Substitutions in a nanobody designed against acylphosphatase

The target is an acylphosphatase from Lactobacillaceae: MKPTLELIAFGTVQGVGFRWATKQIADQLGLNGSVTNLADGSVKILAQGDHHKLDQLVQQIKTAPTSAAEVTDVSLRFIKHDEFKGFSVN

The starting nanobody, numbered sequentially, is: QVQLVESGGGLVQAGGSLRLSCAASGFTVSSVNTHWYRQAPGKEREWVAAINKGSGRTHYADSVKGRFTISRDNAKNTVYLQMNSLKPEDTAVYYCNVFLFGRGGYGNQYWGQGTQVTVSS

Predicted starting complex, target first:
Amino acid sequence: MKPTLELIAFGTVQGVGFRWATKQIADQLGLNGSVTNLADGSVKILAQGDHHKLDQLVQQIKTAPTSAAEVTDVSLRFIKHDEFKGFSVN
Amino acid sequence: QVQLVESGGGLVQAGGSLRLSCAASGFTVSSVNTHWYRQAPGKEREWVAAINKGSGRTHYADSVKGRFTISRDNAKNTVYLQMNSLKPEDTAVYYCNVFLFGRGGYGNQYWGQGTQVTVSS
């Protein structure tokens, strides 16, 4: 089990290229984890890696990484999760 | 060839103003989100402000909101950070940052070299 950042993004975040952009950012930052659409219309990101890189991911997400997306709020917490290999879109 | 060059830093007294520039080459600055970060001596790099591609929507850290303004001049391919009411705690090297998303899903992160801002009391 590893410390894992859970980021839930709210707003116009599904169907707007958000998960794809998240994977591109995470891969460039060297972060492992996943990004998943949730049934309530939000997006959940689980990320593992260097805390400076995690902060960069958070700022990229909060400022909406695609032109069609709008992030109105984020929820952040650390949870325990099995180690991820790479960063996947679910 | 992608490059970001910051300029406009310097020494200024508390309460003063500076305008930082981030001149971009090798890509169109309005086609990406642009972020400003800063790093004070002995501290971790912290996020300051961002301007969205296309729309130009702006975002600010709480510590600078109301004092700093990010803007973009597409004709000059340049992003600016207007810093007003400067405080000694604003002393840092300021960097601009972009992510470029390439064809085939590969992206690259780019930073400028930084420009030093020193605010004296």
């Amino acid at each position: 089990m590893k410390p894992t950042l859970e980021l839930i993004a709210f707003g116009t975040v599904q169907g707007v290229g958000f998960r794809w952009a998240t994977k591109q950012i995470a891969d460039q930052l060297g972060l492992n984890g996943s990004v998943t659409n949730l049934a309530d219309g939000s997006v959940k990101i689980l990320a593992q890696g260097d805390h400076h890189k995690l902060d960069q991911l958070v700022q990229q997400i909060k400022t909406a990484p695609t032109s069609a997306a709008e992030v109105t709020d984020v929820s952040l917490r650390f949870i325990k999760h099995d180690e991820f290999k790479g960063f996947s879109v679910n | 060839q992608v490059q970001l060059v910051e300029s406009g830093g310097g020494l200024v007294q508390a309460g003063g103003s500076l305008r930082l520039s981030c001149a971009a080459s090798g890509f169109t600055v309005s086609s990406v989100n642009t972020h400003w970060y800063r790093q004070a001596p002995g501290k971790e790099r912290e996020w300051v402000a961002a301007i969205n591609k296309g729309s130009g929507r702006t975002h600010y850290a709480d510590s600078v909101k109301g004092r700093f303004t990010i803007s973009r001049d597409n004709a000059k391919n340049t992003v600016y950070l207007q810093m007003n009411s400067l405080k000694p705690e604003d002393t840092a090297v300021y960097y601009c940052n972009v992510f470029l998303f390439g064809r085939g899903g590969y992206g690259n992160q780019y930073w400028g070299q930084g420009t030093q801002v020193t605010v004296s009391s």

Every structure and binding outcome described here is computed rather than measured.

1. F99S scores far below the starting design, which remains the current lead. In the binder's CDR3, Phe99 lies against target Ile25, Gln28, Leu29 and Gln60, and with serine there is no reliable model of the complex. A small hydroxyl side chain probably cannot cover the nonpolar surface of Ile25 and Leu29 as a phenyl ring does.

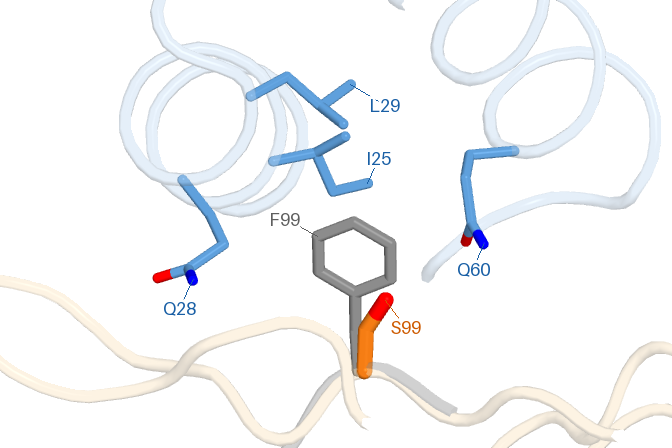
F99S overlaid on the earlier pose, with the old side chain gray, the new one orange, and target Ile25, Gln28, Leu29 and Gln60 blue. The close-ups each come from a single predicted structure, whose polar contacts are dashed; a bond that most other predictions lack is treated as absent in the text.

2. With N52Y, predicted affinity falls steeply. Asn52, in CDR2, hydrogen-bonds to the backbone of target Thr63 and Ala64, where a helix gives way to a loop. The tyrosine variant cannot be placed with any certainty, which suggests that a bulky ring is a poor replacement for a short amide so close to the target's main chain.

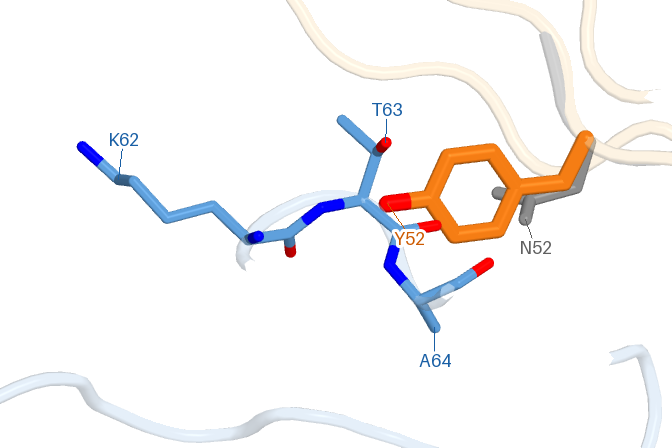
N52Y superimposed on the earlier pose beside target Lys62, Thr63 and Ala64.

3. R103S leaves predicted binding essentially unchanged and is not kept. Neither arginine nor serine makes a consistent target contact from this CDR3 position, so the positive charge appears dispensable. Binder Asn52 loses its hydrogen bond to target Ala64, at no evident cost.

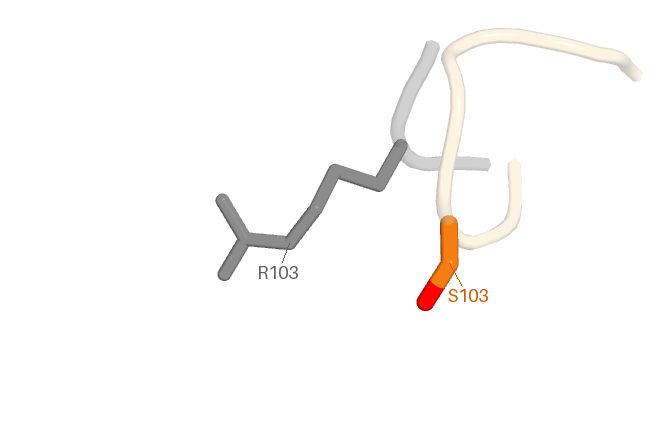
R103S, with no target residue near enough to show.

4. Y106K scores above the starting design and becomes the current lead. This CDR3 residue has no stable contact with the target before or after the substitution. Elsewhere, binder Asn33 gains a hydrogen bond to the backbone of target Thr63, and binder Phe101 reaches target Ala21. Against that, binder Asn52 loses its bond to target Ala64, and binder Arg57 its salt bridge to target Glu70. These mixed changes do not clearly explain the gain, which may be an indirect effect on the loop's conformation.

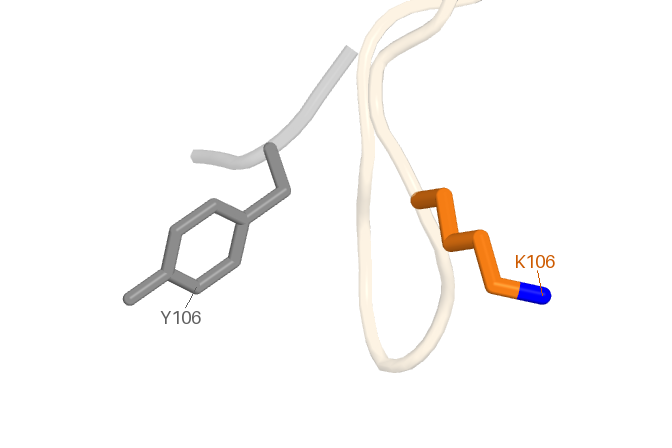
Y106K, with the old binder overlaid on the new pose and no target residue within drawing range.

5. H35D is predicted to be severely damaging. His35, in CDR1, hydrogen-bonds to target Gln60 and rests against both Gln60 and Thr63, whereas the aspartate variant has no dependable docked arrangement. Aspartate is shorter and would bring a negative charge into the interface, so lost reach and the cost of shedding water are both plausible causes.

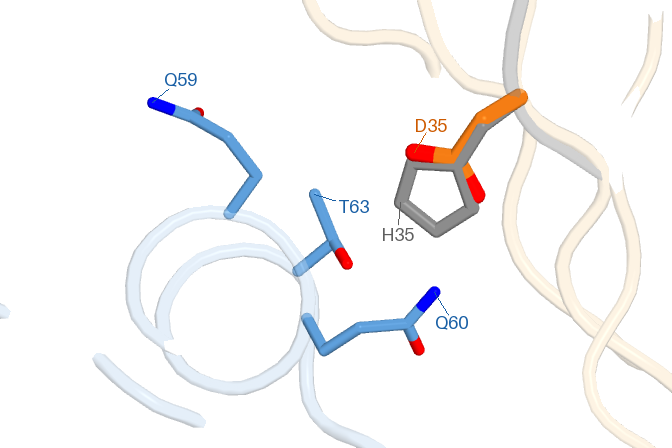
H35D placed on the earlier pose, with target Gln59, Gln60 and Thr63.

6. For N33S+F101Y, predicted binding is greatly reduced. In the current lead, CDR1 Asn33 bonds to the backbone of target Thr63 and Ala64, while CDR3 Phe101 contacts target Ala21, Gln24 and Ile25. The variant yields no trustworthy complex. Serine may be too short for the backbone bonds, or tyrosine's hydroxyl may suit a largely nonpolar patch badly, but the two effects cannot be separated here.

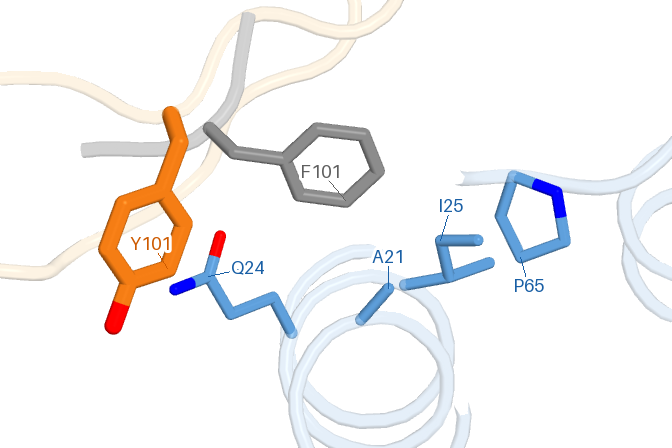
F101Y overlaid on the earlier pose near target Ala21, Gln24, Ile25 and Pro65.

7. F101I is predicted to be tolerated, with no real gain, so the current lead keeps phenylalanine. Where the ring meets target Ala21, Gln24 and Ile25, isoleucine retains only Gln24. The position apparently does not require an aromatic ring, and a branched hydrocarbon can serve.

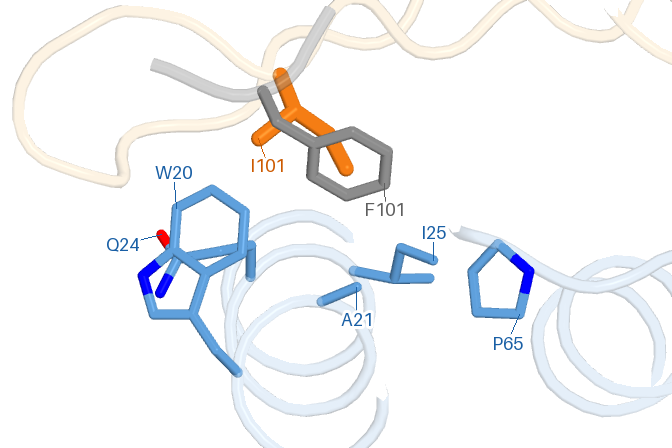
F101I among target Trp20, Ala21, Gln24, Ile25 and Pro65.

8. N33D makes predicted affinity decrease sharply. Binder Asn33 hydrogen-bonds to the main chain of target Thr63 and Ala64, and with aspartate the binding mode becomes uncertain. The two side chains have nearly the same shape, which points to chemistry as the cause. An amide can donate hydrogen bonds to backbone carbonyls, while a carboxylate cannot and tends to be repelled by them.

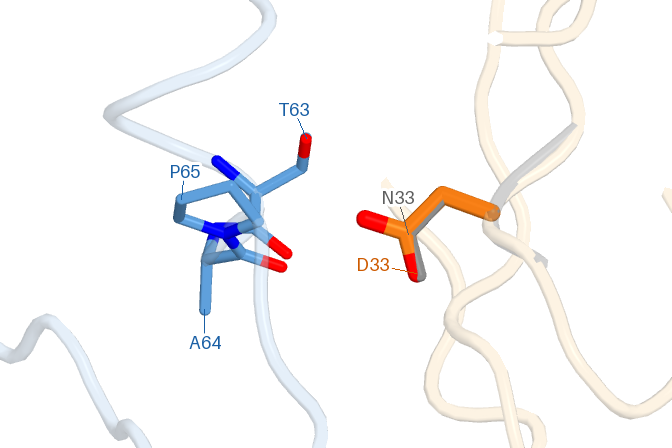
N33D set on the earlier pose next to target Thr63, Ala64 and Pro65.

9. F99N+F101I scores far below the current lead. The two binder rings together cover target Ala21, Gln24, Ile25, Gln28, Leu29 and Gln60, and without them no convincing complex emerges. Since F101I alone is tolerated, the polar asparagine at 99 is the likelier cause, although the combination could also matter.

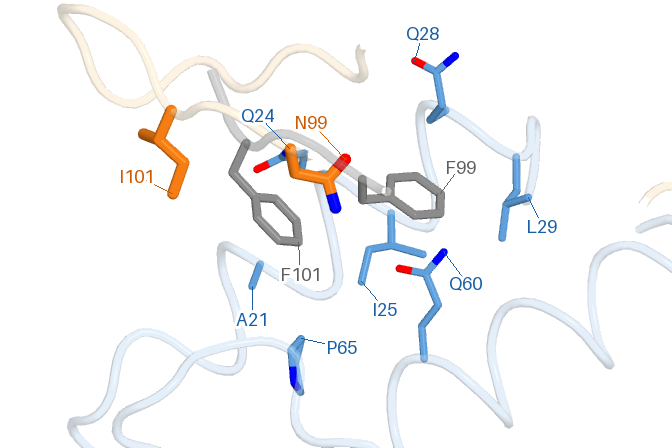
F99N+F101I with target Ala21, Gln24, Ile25, Gln28, Leu29 and Gln60.

10. F99S, now in the Y106K background, greatly reduces predicted binding. Removing the ring that sits on target Ile25, Gln28, Leu29 and Gln60 again leaves the nanobody without a well-defined placement. Whatever binder Lys106 contributes, it does not compensate.

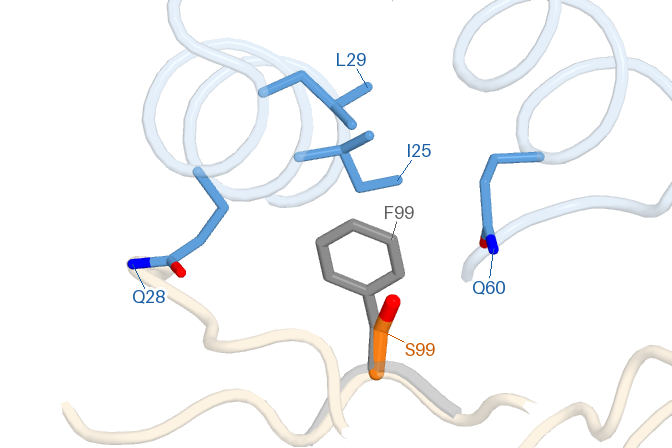
F99S superimposed on the earlier pose, facing target Ile25, Gln28, Leu29 and Gln60.

11. With F101Q, predicted affinity falls a long way. Binder Phe101 lies on target Ala21, Gln24 and Ile25, and the glutamine variant cannot be docked reliably. Isoleucine also removes the ring and is tolerated, so polarity is the more likely problem: this patch probably offers an amide little in exchange for the water it gives up.

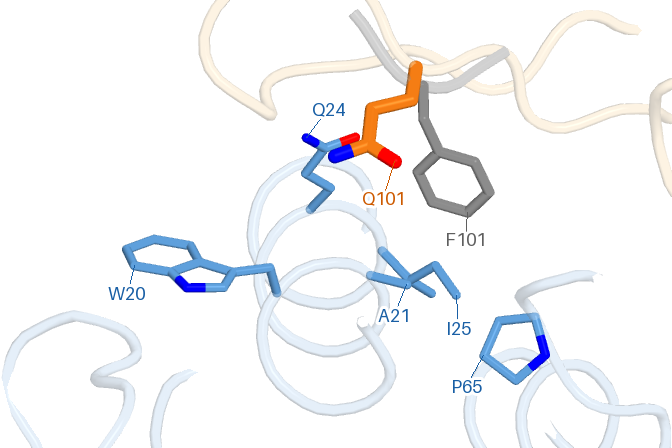
F101Q on the earlier pose, with target Trp20, Ala21, Gln24, Ile25 and Pro65.

12. K53E+N108D is predicted to be advantageous, and both substitutions join Y106K in the current lead. In CDR2, Lys53 rests against target Thr66 and Ser67, whereas Glu53 keeps the Ser67 contact and adds a hydrogen bond to its backbone. A carboxylate is well suited to accepting such a bond from a main-chain NH. In CDR3, residue 108 only grazes target Gln28 in either form. Elsewhere, binder Ala50 gains contact with target Thr63 and binder Arg57 recovers its salt bridge to target Glu70, while binder Asn33 loses its bond to Thr63. The new contacts offer a plausible explanation, but neither substitution is tested alone, so the credit belongs to the pair.

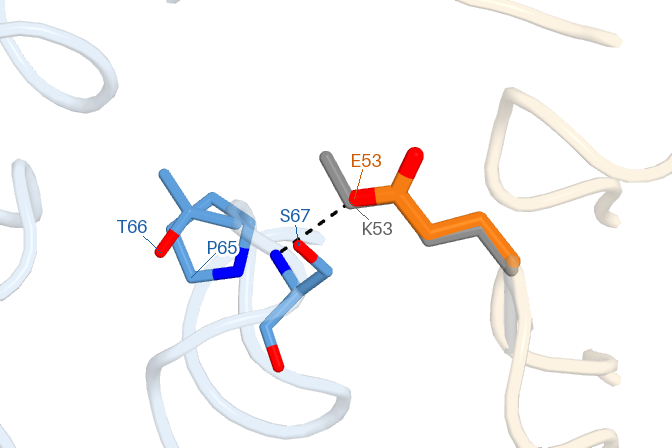
K53E beside target Pro65, Thr66 and Ser67.

13. A50V+G107D scores far below the current lead. CDR2 Ala50 sits against target Thr63, CDR3 Gly107 just brushes target Gln28, and the variant has no credible bound arrangement. Valine could crowd Thr63, or aspartate could disturb a loop shape that depends on glycine's flexibility. Either or both may be responsible.

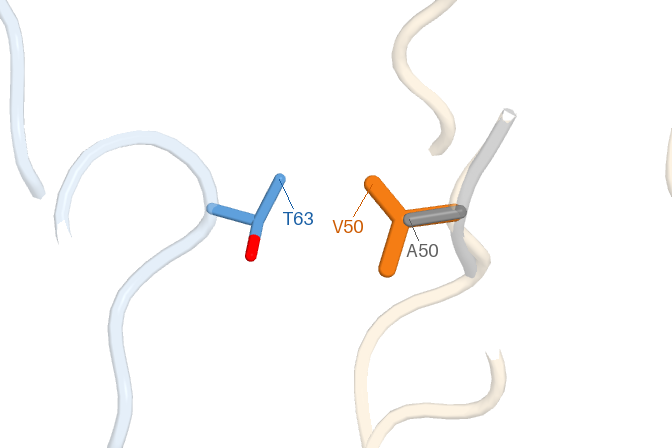
A50V overlaid on the earlier pose at target Thr63.

14. N52T is predicted to be strongly damaging. Binder Asn52 hydrogen-bonds to the backbone of target Thr63, which threonine hardly reaches. Binder Asn33 picks up a backbone bond to Thr63 and binder His35 gains contact with target Gln59, yet these do not offset the loss. With both a larger and a smaller replacement faring badly, the site seems to need asparagine's particular reach and bonding geometry.

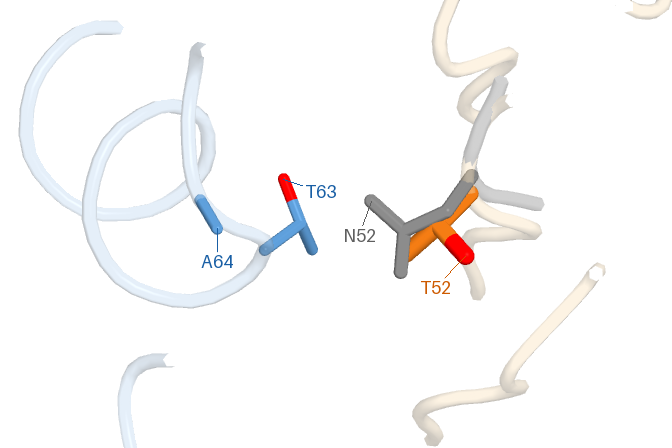
N52T next to target Thr63 and Ala64.

15. With D108L, predicted binding is about unchanged, and Asp108 stays in the current lead. Both side chains make only glancing contact with target Gln28. An acid and a hydrocarbon doing equally well suggests that this peripheral position contributes little directly.

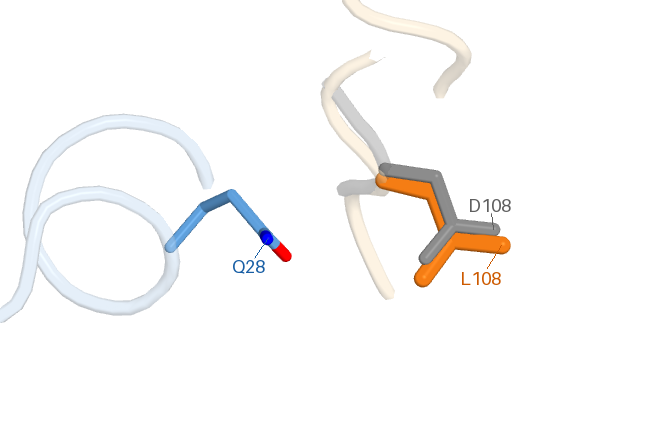
D108L near target Gln28.

16. H35T causes a large decrease in predicted affinity. The binder's histidine bonds to target Gln60 and fits against Gln60 and Thr63, while threonine keeps only a marginal contact with Gln60. Threonine is neutral, so charge alone cannot explain both this result and H35D. Both replacements are probably too short to do the imidazole ring's job.

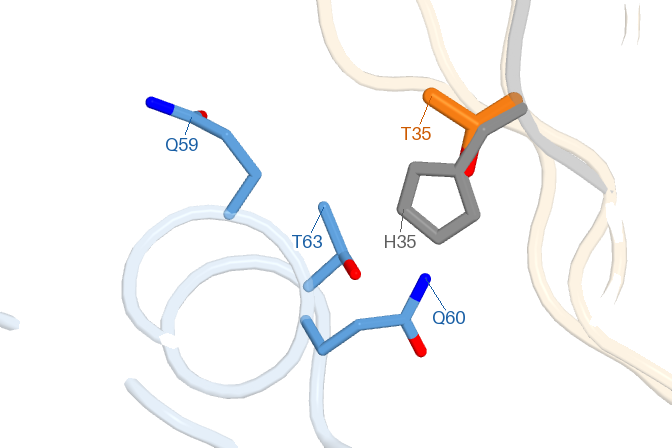
H35T with target Gln59, Gln60 and Thr63.

17. With F101L, predicted affinity rises, and the substitution is kept. In the preceding lead, binder Phe101 contacts target Trp20, Gln24 and Ile25. Leucine keeps Trp20 and Ile25 and trades Gln24 for Ala21, giving a more uniformly nonpolar set of partners. Its branch lies one carbon farther out than isoleucine's, which may let it settle better into this patch, though F101I was tested in an earlier background.

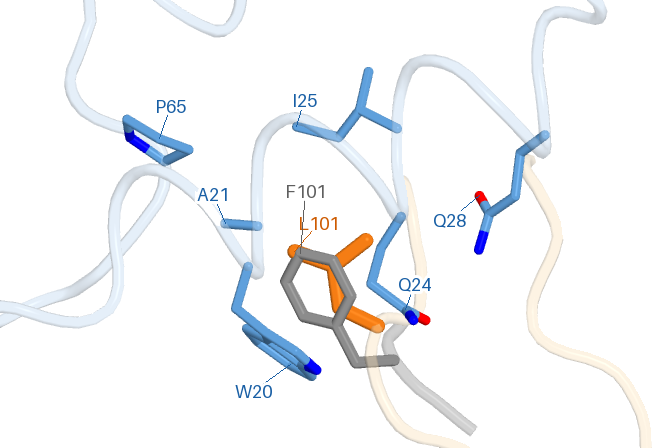
F101L among target Trp20, Ala21, Gln24, Ile25, Gln28 and Pro65.

The best design overall carries K53E+F101L+Y106K+N108D and scores far above the start in predicted binding, with a confidently modelled interface. Its sequence is: QVQLVESGGGLVQAGGSLRLSCAASGFTVSSVNTHWYRQAPGKEREWVAAINEGSGRTHYADSVKGRFTISRDNAKNTVYLQMNSLKPEDTAVYYCNVFLLGRGGKGDQYWGQGTQVTVSS

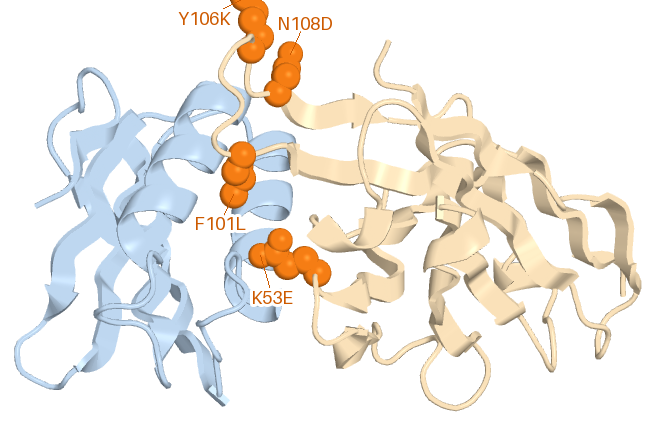
The whole final complex, with the target pale blue, the binder pale orange and the side chains that differ from the start as orange spheres.

Against this target, the predictions favor hydrophobic CDR3 side chains on the helix that carries target Trp20, Ala21, Ile25 and Leu29. That means phenylalanine at binder position 99 and preferably leucine at 101, where phenylalanine and isoleucine also serve. They disfavor serine at 99, probably asparagine there too, and glutamine at 101.

From target Gln60 to Glu70, the predictions favor precisely fitted polar groups: binder His35 for Gln60, and binder Asn33 and Asn52 for the backbone of Thr63 and Ala64. Avoid shortening residue 35, making 33 acidic, or replacing the amide at 52 with tyrosine or threonine. The best design also pairs binder Glu53 with target Ser67, binder Arg57 with target Glu70, and the binder's small Ala50 with target Thr63, although no variant isolates their contributions. Binder positions 103 and 108 appear permissive, and lysine is favored over tyrosine at 106 despite making no steady contact of its own.